The target is an FHA domain-containing protein from Myxococcota.

Target sequence: MGMPSQIPAGPALAAFYAGQRFVVNKDRFIIGRGKQSSDLTIKDPNVSRQHAMVEFLNGQYYMVDMGSTNGVEYNGQRIARKAIVEGDLFRICDHEVRFSYR

Starting nanobody, numbered sequentially rather than by an antibody scheme: QVQLQESGGGLVQAGGSLRLSCAASGRLSSNYIVAWFRQTPGKEREFVAAIYLKSNRTLYADSVKGRLTISRGNAKNTVSLQMNVLKPDDTAVYYCAAYDASEPVSQWYWGQGTQVTVSS

Co-folded model of the target and the binder:
Amino acid sequence: MGMPSQIPAGPALAAFYAGQRFVVNKDRFIIGRGKQSSDLTIKDPNVSRQHAMVEFLNGQYYMVDMGSTNGVEYNGQRIARKAIVEGDLFRICDHEVRFSYR
Amino acid sequence: QVQLQESGGGLVQAGGSLRLSCAASGRLSSNYIVAWFRQTPGKEREFVAAIYLKSNRTLYADSVKGRLTISRGNAKNTVSLQMNVLKPDDTAVYYCAAYDASEPVSQWYWGQGTQVTVSS
Repeated sequence: MGMPSQIPAGPALAAFYAGQRFVVNKDRFIIGRGKQSSDLTIKDPNVSRQHAMVEFLNGQYYMVDMGSTNGVEYNGQRIARKAIVEGDLFRICDHEVRFSYR
Repeated sequence: QVQLQESGGGLVQAGGSLRLSCAASGRLSSNYIVAWFRQTPGKEREFVAAIYLKSNRTLYADSVKGRLTISRGNAKNTVSLQMNVLKPDDTAVYYCAAYDASEPVSQWYWGQGTQVTVSS
């Protein structure tokens, strides 16, 4: 983990995937297949190298689809962007990523 | 709903420049985020750049930082991508896309794409 360009000023957010906790400690936190290009790596050929981004903007965290081939789903619907609230669960292919501020 | 149309693609020699334009058929209110993506044959589509119309904040993929610049276009309801010091690896179909950030959940609206070919 190198020095991030900015540290978010809002409440701490964590992503949970495959039994691991990932602190969202950047303005742009990348989720994808690319080990070198992702902060949370999903090892699945159907996941784009930079699939989704958790973005901190104006005091809010957002889940943003980065134009991925297979998309980001929330409640069974493909999305471009959603504000992250406590306990939100997103699907990326067969993988689930859950978020918590606690 | 917004409809998007890209223009400005073409053939250019390595080291050259191109300026792409994305024109919206409706008003691009300040709540929109407009982005450029690109895709080469046999590869997945990748993010290039985005501009947040409310703040003029920009975001770039690391691979294009310092060479490509996204900005509001001179014409109404347009966004431009200035592409400098082009390399053969920049050859791709470039897509404009946008979403309305004022919605709690938003969807991407996609343009048709414009071909950029960089010859060595």

All structures and changes in binding described here are predictions, not measurements.

## Mutant 1: A101->Y

Binder A101, in CDR3, only grazes target R81. With tyrosine there, the nanobody is predicted to bind far worse than its parent, the starting design. No reliable pose emerges, so there are no new contacts to inspect. A large aromatic ring may simply not fit where a methyl group does, and the parent stays.

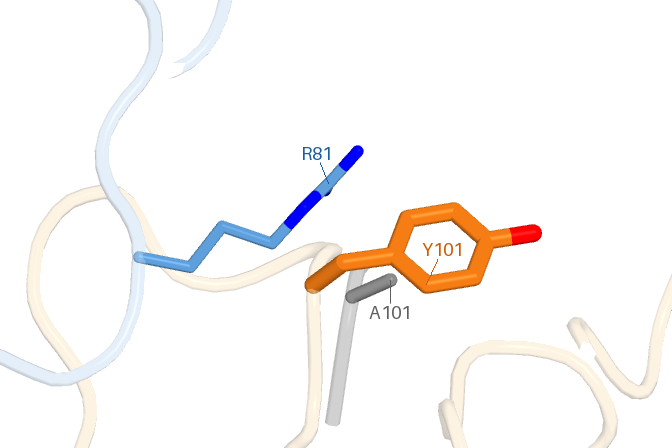
A101->Y beside target R81, with the old side chain in gray, the new one in orange and target residues in blue. Dashes in these pictures mark polar contacts in a single prediction; only those that persist from model to model count as bonds in the text.

## Mutant 2: V105->I

Also in CDR3, V105 rests against target I79 and K82. Changing it to isoleucine is predicted to be advantageous. I105 keeps those contacts and also reaches target Y74. The extra carbon probably covers more nonpolar surface while preserving valine's branched shape. This mutant becomes the parent.

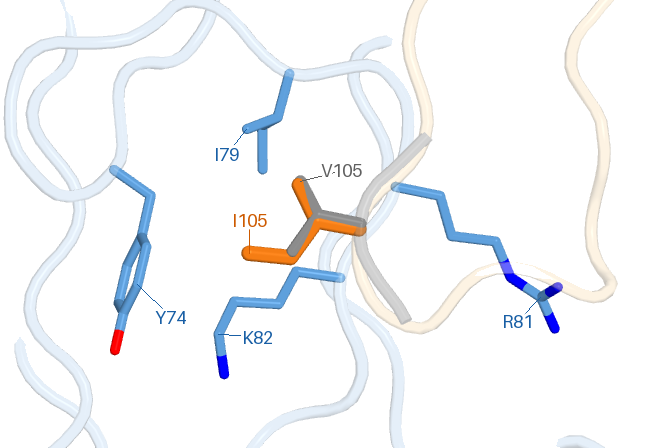
V105->I with target Y74, I79, R81 and K82.

## Mutant 3: K54->R

K54, in CDR2, has no lasting contact with the target. The swap to arginine keeps the positive charge, but the calculation disfavors it. R54 finds no partner either, and over in CDR3, binder W108 loses a hydrogen bond to target D65. The contacts don't explain that distant effect. K54 is kept.

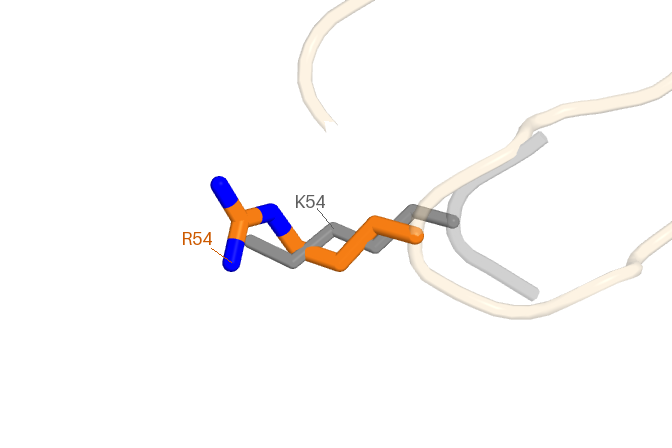
K54->R, with no target residue near enough to draw.

## Mutant 4: I33->V

I33 belongs to CDR1 and makes no consistent target contact. Shortened to valine, it gives a mutant that is predicted to bind more tightly. V33 doesn't engage the target either, so any explanation is indirect: perhaps the smaller side chain lets the neighboring loops settle more comfortably. V33 joins I105 in the parent.

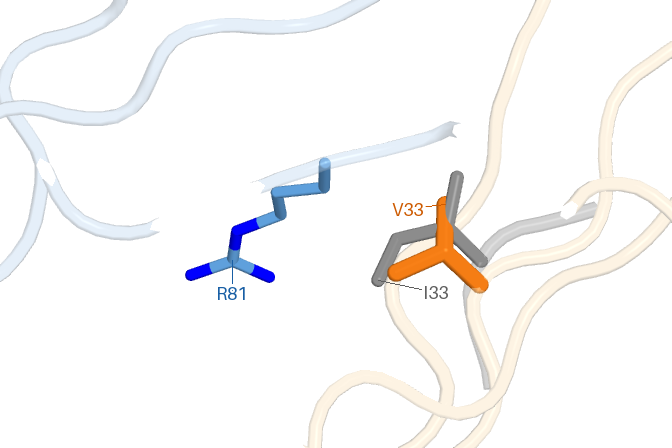
I33->V with target R81.

## Mutant 5: Y52->I and I105->G

Y52, in CDR2, hydrogen-bonds to target E55 and lies against E55 and L57, while I105 in CDR3 covers target Y74, I79 and K82. Mutating both is predicted to be very damaging, and the complex can't be modelled with confidence. Isoleucine lacks tyrosine's hydroxyl and flat ring, and glycine has no side chain to bury. Either loss could be responsible, and neither mutation is kept.

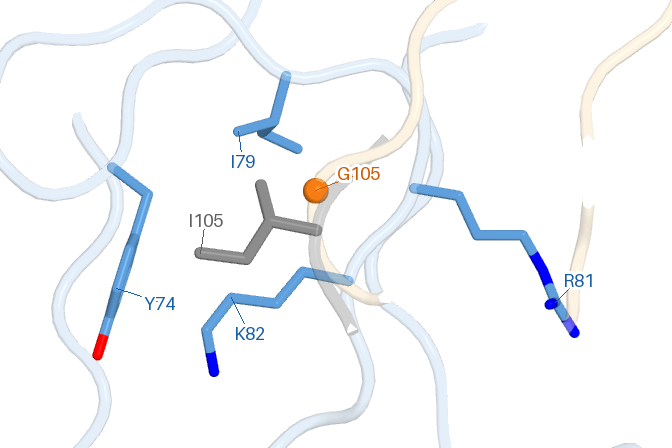
I105->G with target Y74, I79, R81 and K82.

## Mutant 6: Y52->T

Here Y52, with its hold on target E55 and L57, is changed alone. The threonine mutant is predicted to bind much more weakly. T52 has no stable contact with the target. Binder R57 also loses its salt bridge to target E55, and framework residue E44 comes away from target R49. Threonine has a hydroxyl, but presumably too close to the backbone to reach E55, and it can't replace the ring. Y52 stays.

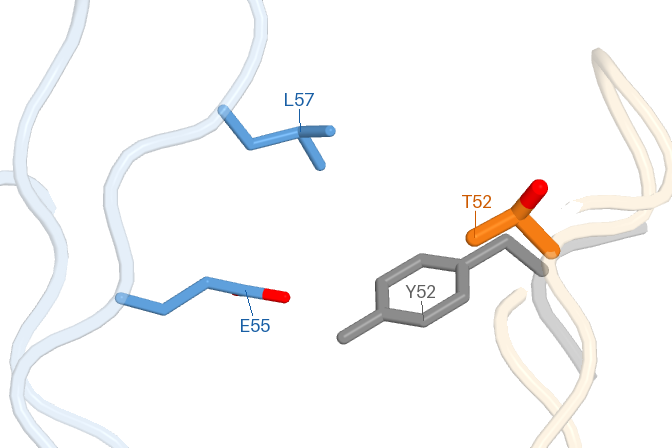
Y52->T with target E55 and L57.

## Mutant 7: L59->I

CDR2 residue L59 sits against R28 and M53 on the target's strands. Its isomer, isoleucine, is predicted to bind worse in this spot. I59 still touches R28 but no longer M53, and binder S106 loses a hydrogen bond to the backbone of target R81. Shape seems to matter here: isoleucine branches nearer the backbone, which may leave less bulk where M53 lies. The parent keeps leucine.

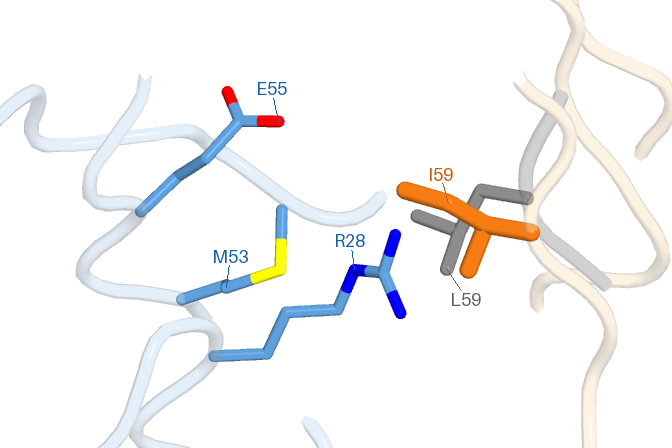
L59->I with target R28, M53 and E55.

## Mutant 8: N56->G

N56 is another CDR2 residue without a persistent target contact. Glycine is predicted to be tolerated, with binding about the same as the parent's. G56 makes no contact either, which suggests that the asparagine side chain contributes little. With no gain, the parent is unchanged.

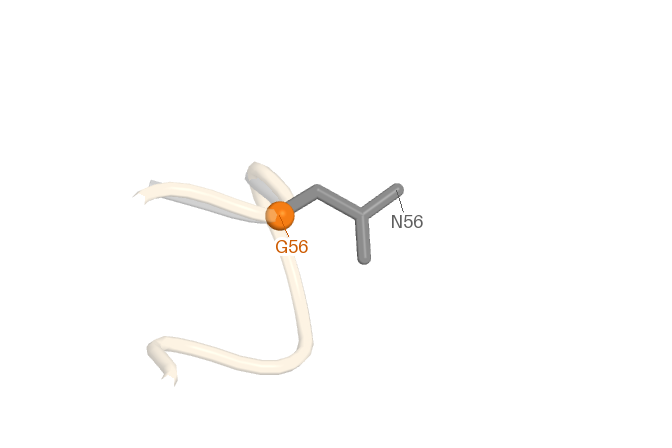
N56->G, with no target residue close enough to show.

## Mutant 9: S106->E

S106, in CDR3, pairs backbone to backbone with target A80 and R81, and has a further hydrogen bond to the R81 backbone. Glutamate is strongly disfavored by the calculation, and no dependable pose is found. An acid might look attractive near target R81 and K82, but main-chain pairing holds the two proteins close together, probably leaving little room for a long, charged side chain. S106 is retained.

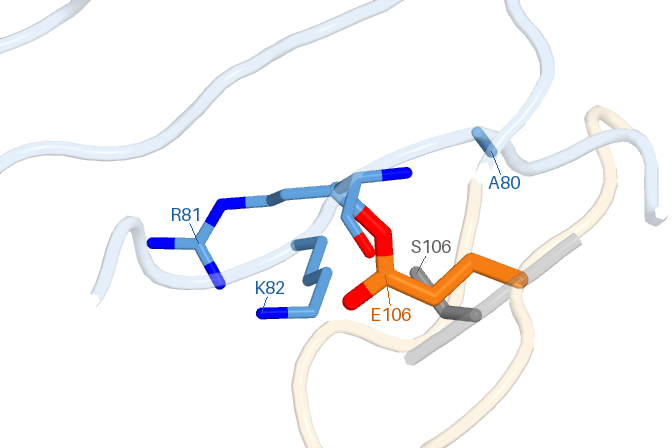
S106->E with target A80, R81 and K82.

## Mutant 10: S106->R

The same serine, hydrogen-bonded to the main chain of target A80 and R81, now becomes arginine. This mutant is also predicted to bind far worse, again without a trustworthy pose. Since both charges fare badly, the likelier problem is size, or the loss of serine's short hydroxyl side chain. The parent stays.

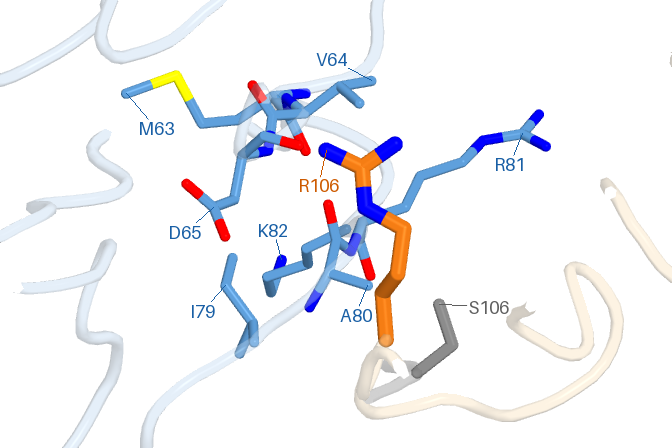
S106->R laid onto the parent's pose, with target residues including D65, I79, A80, R81 and K82.

## Mutant 11: Q107->V and W108->M

In CDR3, Q107 only brushes target R78, I79 and A80. Its neighbor W108 lies against target D65 and A80 and hydrogen-bonds to both the side chain and the backbone of D65. Together the mutations are predicted to be highly damaging, and the binder's placement becomes uncertain. Methionine has neither tryptophan's broad ring nor its NH donor, making W108->M the natural suspect, though the pair doesn't separate it from Q107->V. Both are dropped.

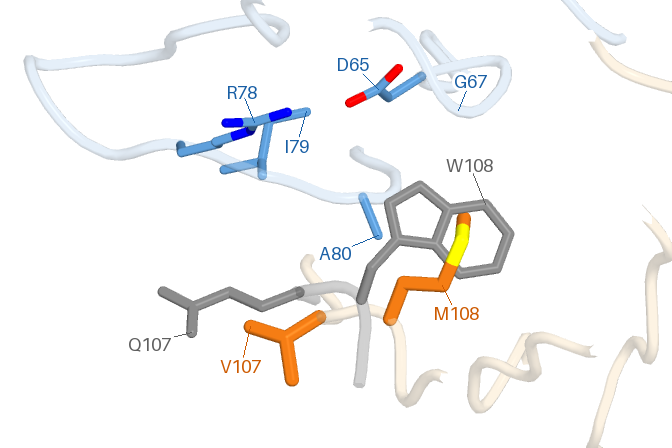
Q107->V and W108->M with target D65, G67, R78, I79 and A80.

## Mutant 12: Y99->H

Y99, in CDR3, leans on target A80 and R81. With histidine in its place, the binder is predicted to bind much more weakly. H99 still touches both residues, but binder I105 loses target Y74, and binder S106 loses a hydrogen bond to the R81 backbone. The more polar ring may be a poor match for A80 and the aliphatic stem of R81, unsettling the rest of the loop. Y99 remains.

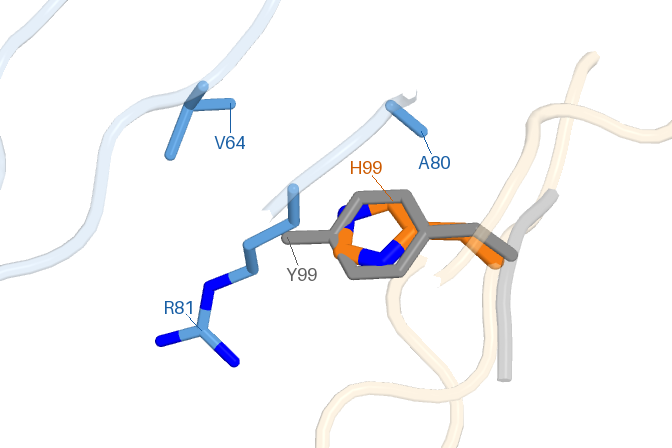
Y99->H with target V64, A80 and R81.

## Mutant 13: Y99->L

This time the tyrosine against target A80 and R81 is replaced by leucine. The calculation finds it roughly neutral. L99 touches only R81, and both the salt bridge from binder R57 to target E55 and a hydrogen bond from binder W108 to target D65 disappear, apparently at little net cost. Set beside histidine, this suggests that hydrophobic bulk matters more here than an aromatic ring. The parent keeps tyrosine.

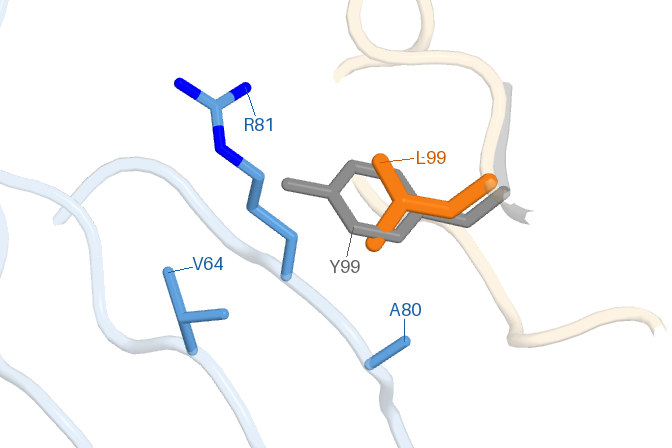
Y99->L with target V64, A80 and R81.

## Mutant 14: R57->P and S106->N

Binder R57, in CDR2, forms a salt bridge with target E55 and touches target L57, though it also lies near the like charge of target R28. S106 pairs with the backbone of target A80 and R81. The double mutant is predicted to bind far worse.

P57 has no lasting target contact. N106 preserves the backbone pairing, and it touches and hydrogen-bonds to R81, although serine's additional bond to that backbone is gone. Proline may remove useful contacts and distort CDR2, but asparagine could share the blame. Neither is carried forward.

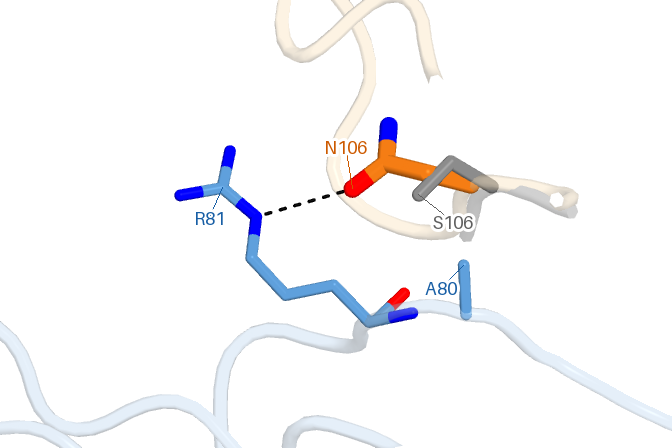
S106->N with target A80 and R81.

## Mutant 15: N56->G and E103->L

Neither N56 in CDR2 nor E103 in CDR3 holds a steady contact with the target. The combination is favored by the calculation. G56 still touches nothing on the target, and L103 only skims target R81. Because N56->G alone was neutral in this same parent, the gain probably comes from E103->L or from the two together. Such a light contact explains little, though leucine may suit the loop's conformation better than a charged residue. Both mutations enter the parent.

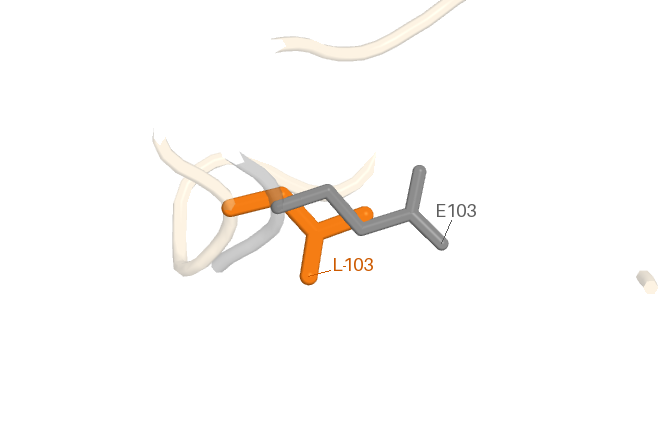
E103->L, with no target residue near enough to draw.

## Mutant 16: A101->P and I105->G

In the new parent, the backbone of A101 hydrogen-bonds to target R81, and I105 rests on target I79 and K82. This pair of mutations is predicted to be severely damaging, leaving no credible pose. Proline restricts the backbone while glycine loosens it and removes a hydrophobic contact, so either could disrupt CDR3. I105->G has now appeared in two very poor mutants, but never alone. The parent stands.

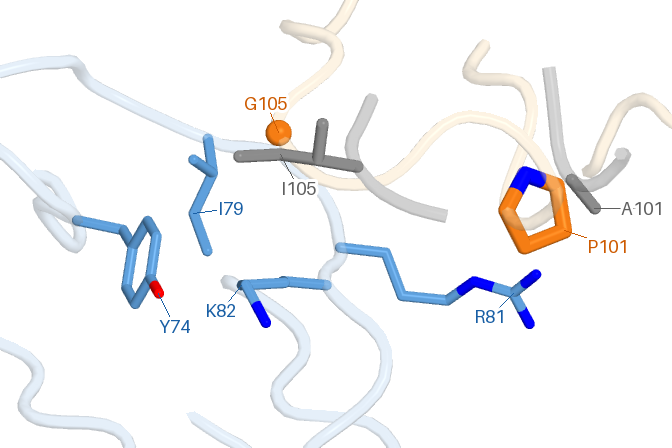
A101->P and I105->G laid onto the parent's pose, with target Y74, I79, R81 and K82.

## Mutant 17: A101->V and L103->A

A101 has its backbone hydrogen bond to target R81, which L103 lightly touches. With valine and alanine in their places, the nanobody is predicted to bind much worse. V101 keeps the hydrogen bond and adds contact with R81, while A103 loses touch with the target, so the contacts alone don't account for so large a drop. Crowding at 101 would fit the tyrosine result, but losing L103 may matter too. Neither change is kept.

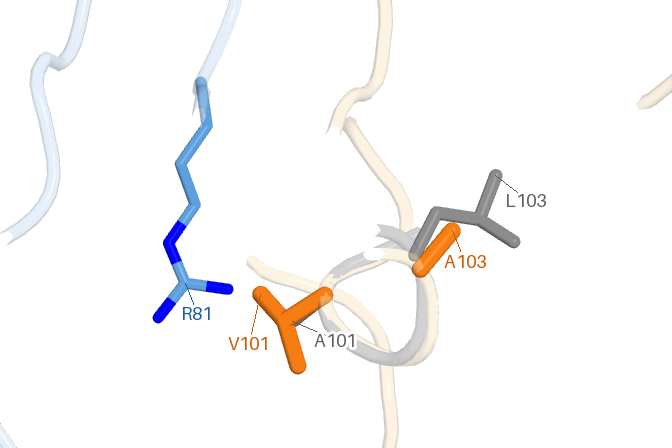
A101->V and L103->A with target R81.

## The resulting design and what the target wants

Mutant 15 is the best overall. It carries I33->V, N56->G, E103->L and V105->I, has a confidently modelled interface, and is predicted to bind far better than the starting nanobody.

Final sequence: QVQLQESGGGLVQAGGSLRLSCAASGRLSSNYVVAWFRQTPGKEREFVAAIYLKSGRTLYADSVKGRLTISRGNAKNTVSLQMNVLKPDDTAVYYCAAYDASLPISQWYWGQGTQVTVSS

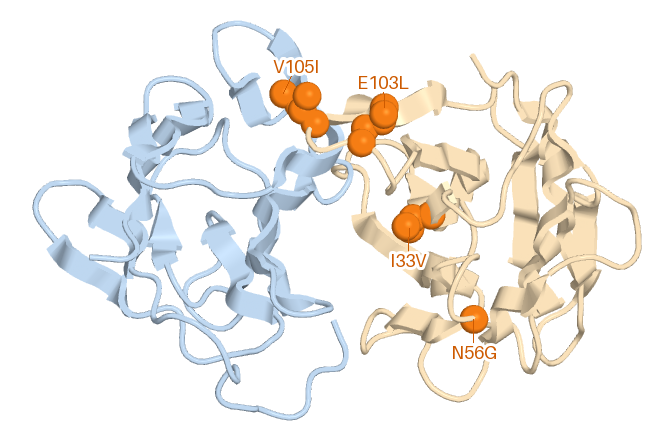
The final complex, with the target in pale blue, the binder in pale orange and side chains that differ from the start as orange spheres.

The predictions favor a CDR3 that lies closely along the target strand from I79 to A83, with binder S106 pairing to the backbone of A80 and R81, and binder P104 to that of A83. They favor small residues at binder 101 and 106, isoleucine over valine at 105, and a sizeable hydrophobic side chain, tyrosine or leucine, at 99. Binder W108 supplies a ring and hydrogen bonds at target D65 and appears worth keeping.

In CDR2, the calculation prefers tyrosine at 52, to span target E55 and L57, and leucine at 59, to reach target R28 and M53. Binder R57 still touches target L57, though its salt bridge is absent from the final model. The framework contributes too, but was never mutated: F37, F47 and W110 cover target M66 and G67, R45 hydrogen-bonds to the backbone of target G67 and S68, and E44 forms salt bridges with target R33 and R49.

Binder positions with little or no contact also count, with V33, K54 and probably L103 preferred. The changes the predictions most clearly argue against are tyrosine at 101, long charged side chains at 106, histidine at 99 and giving up the ring at 52.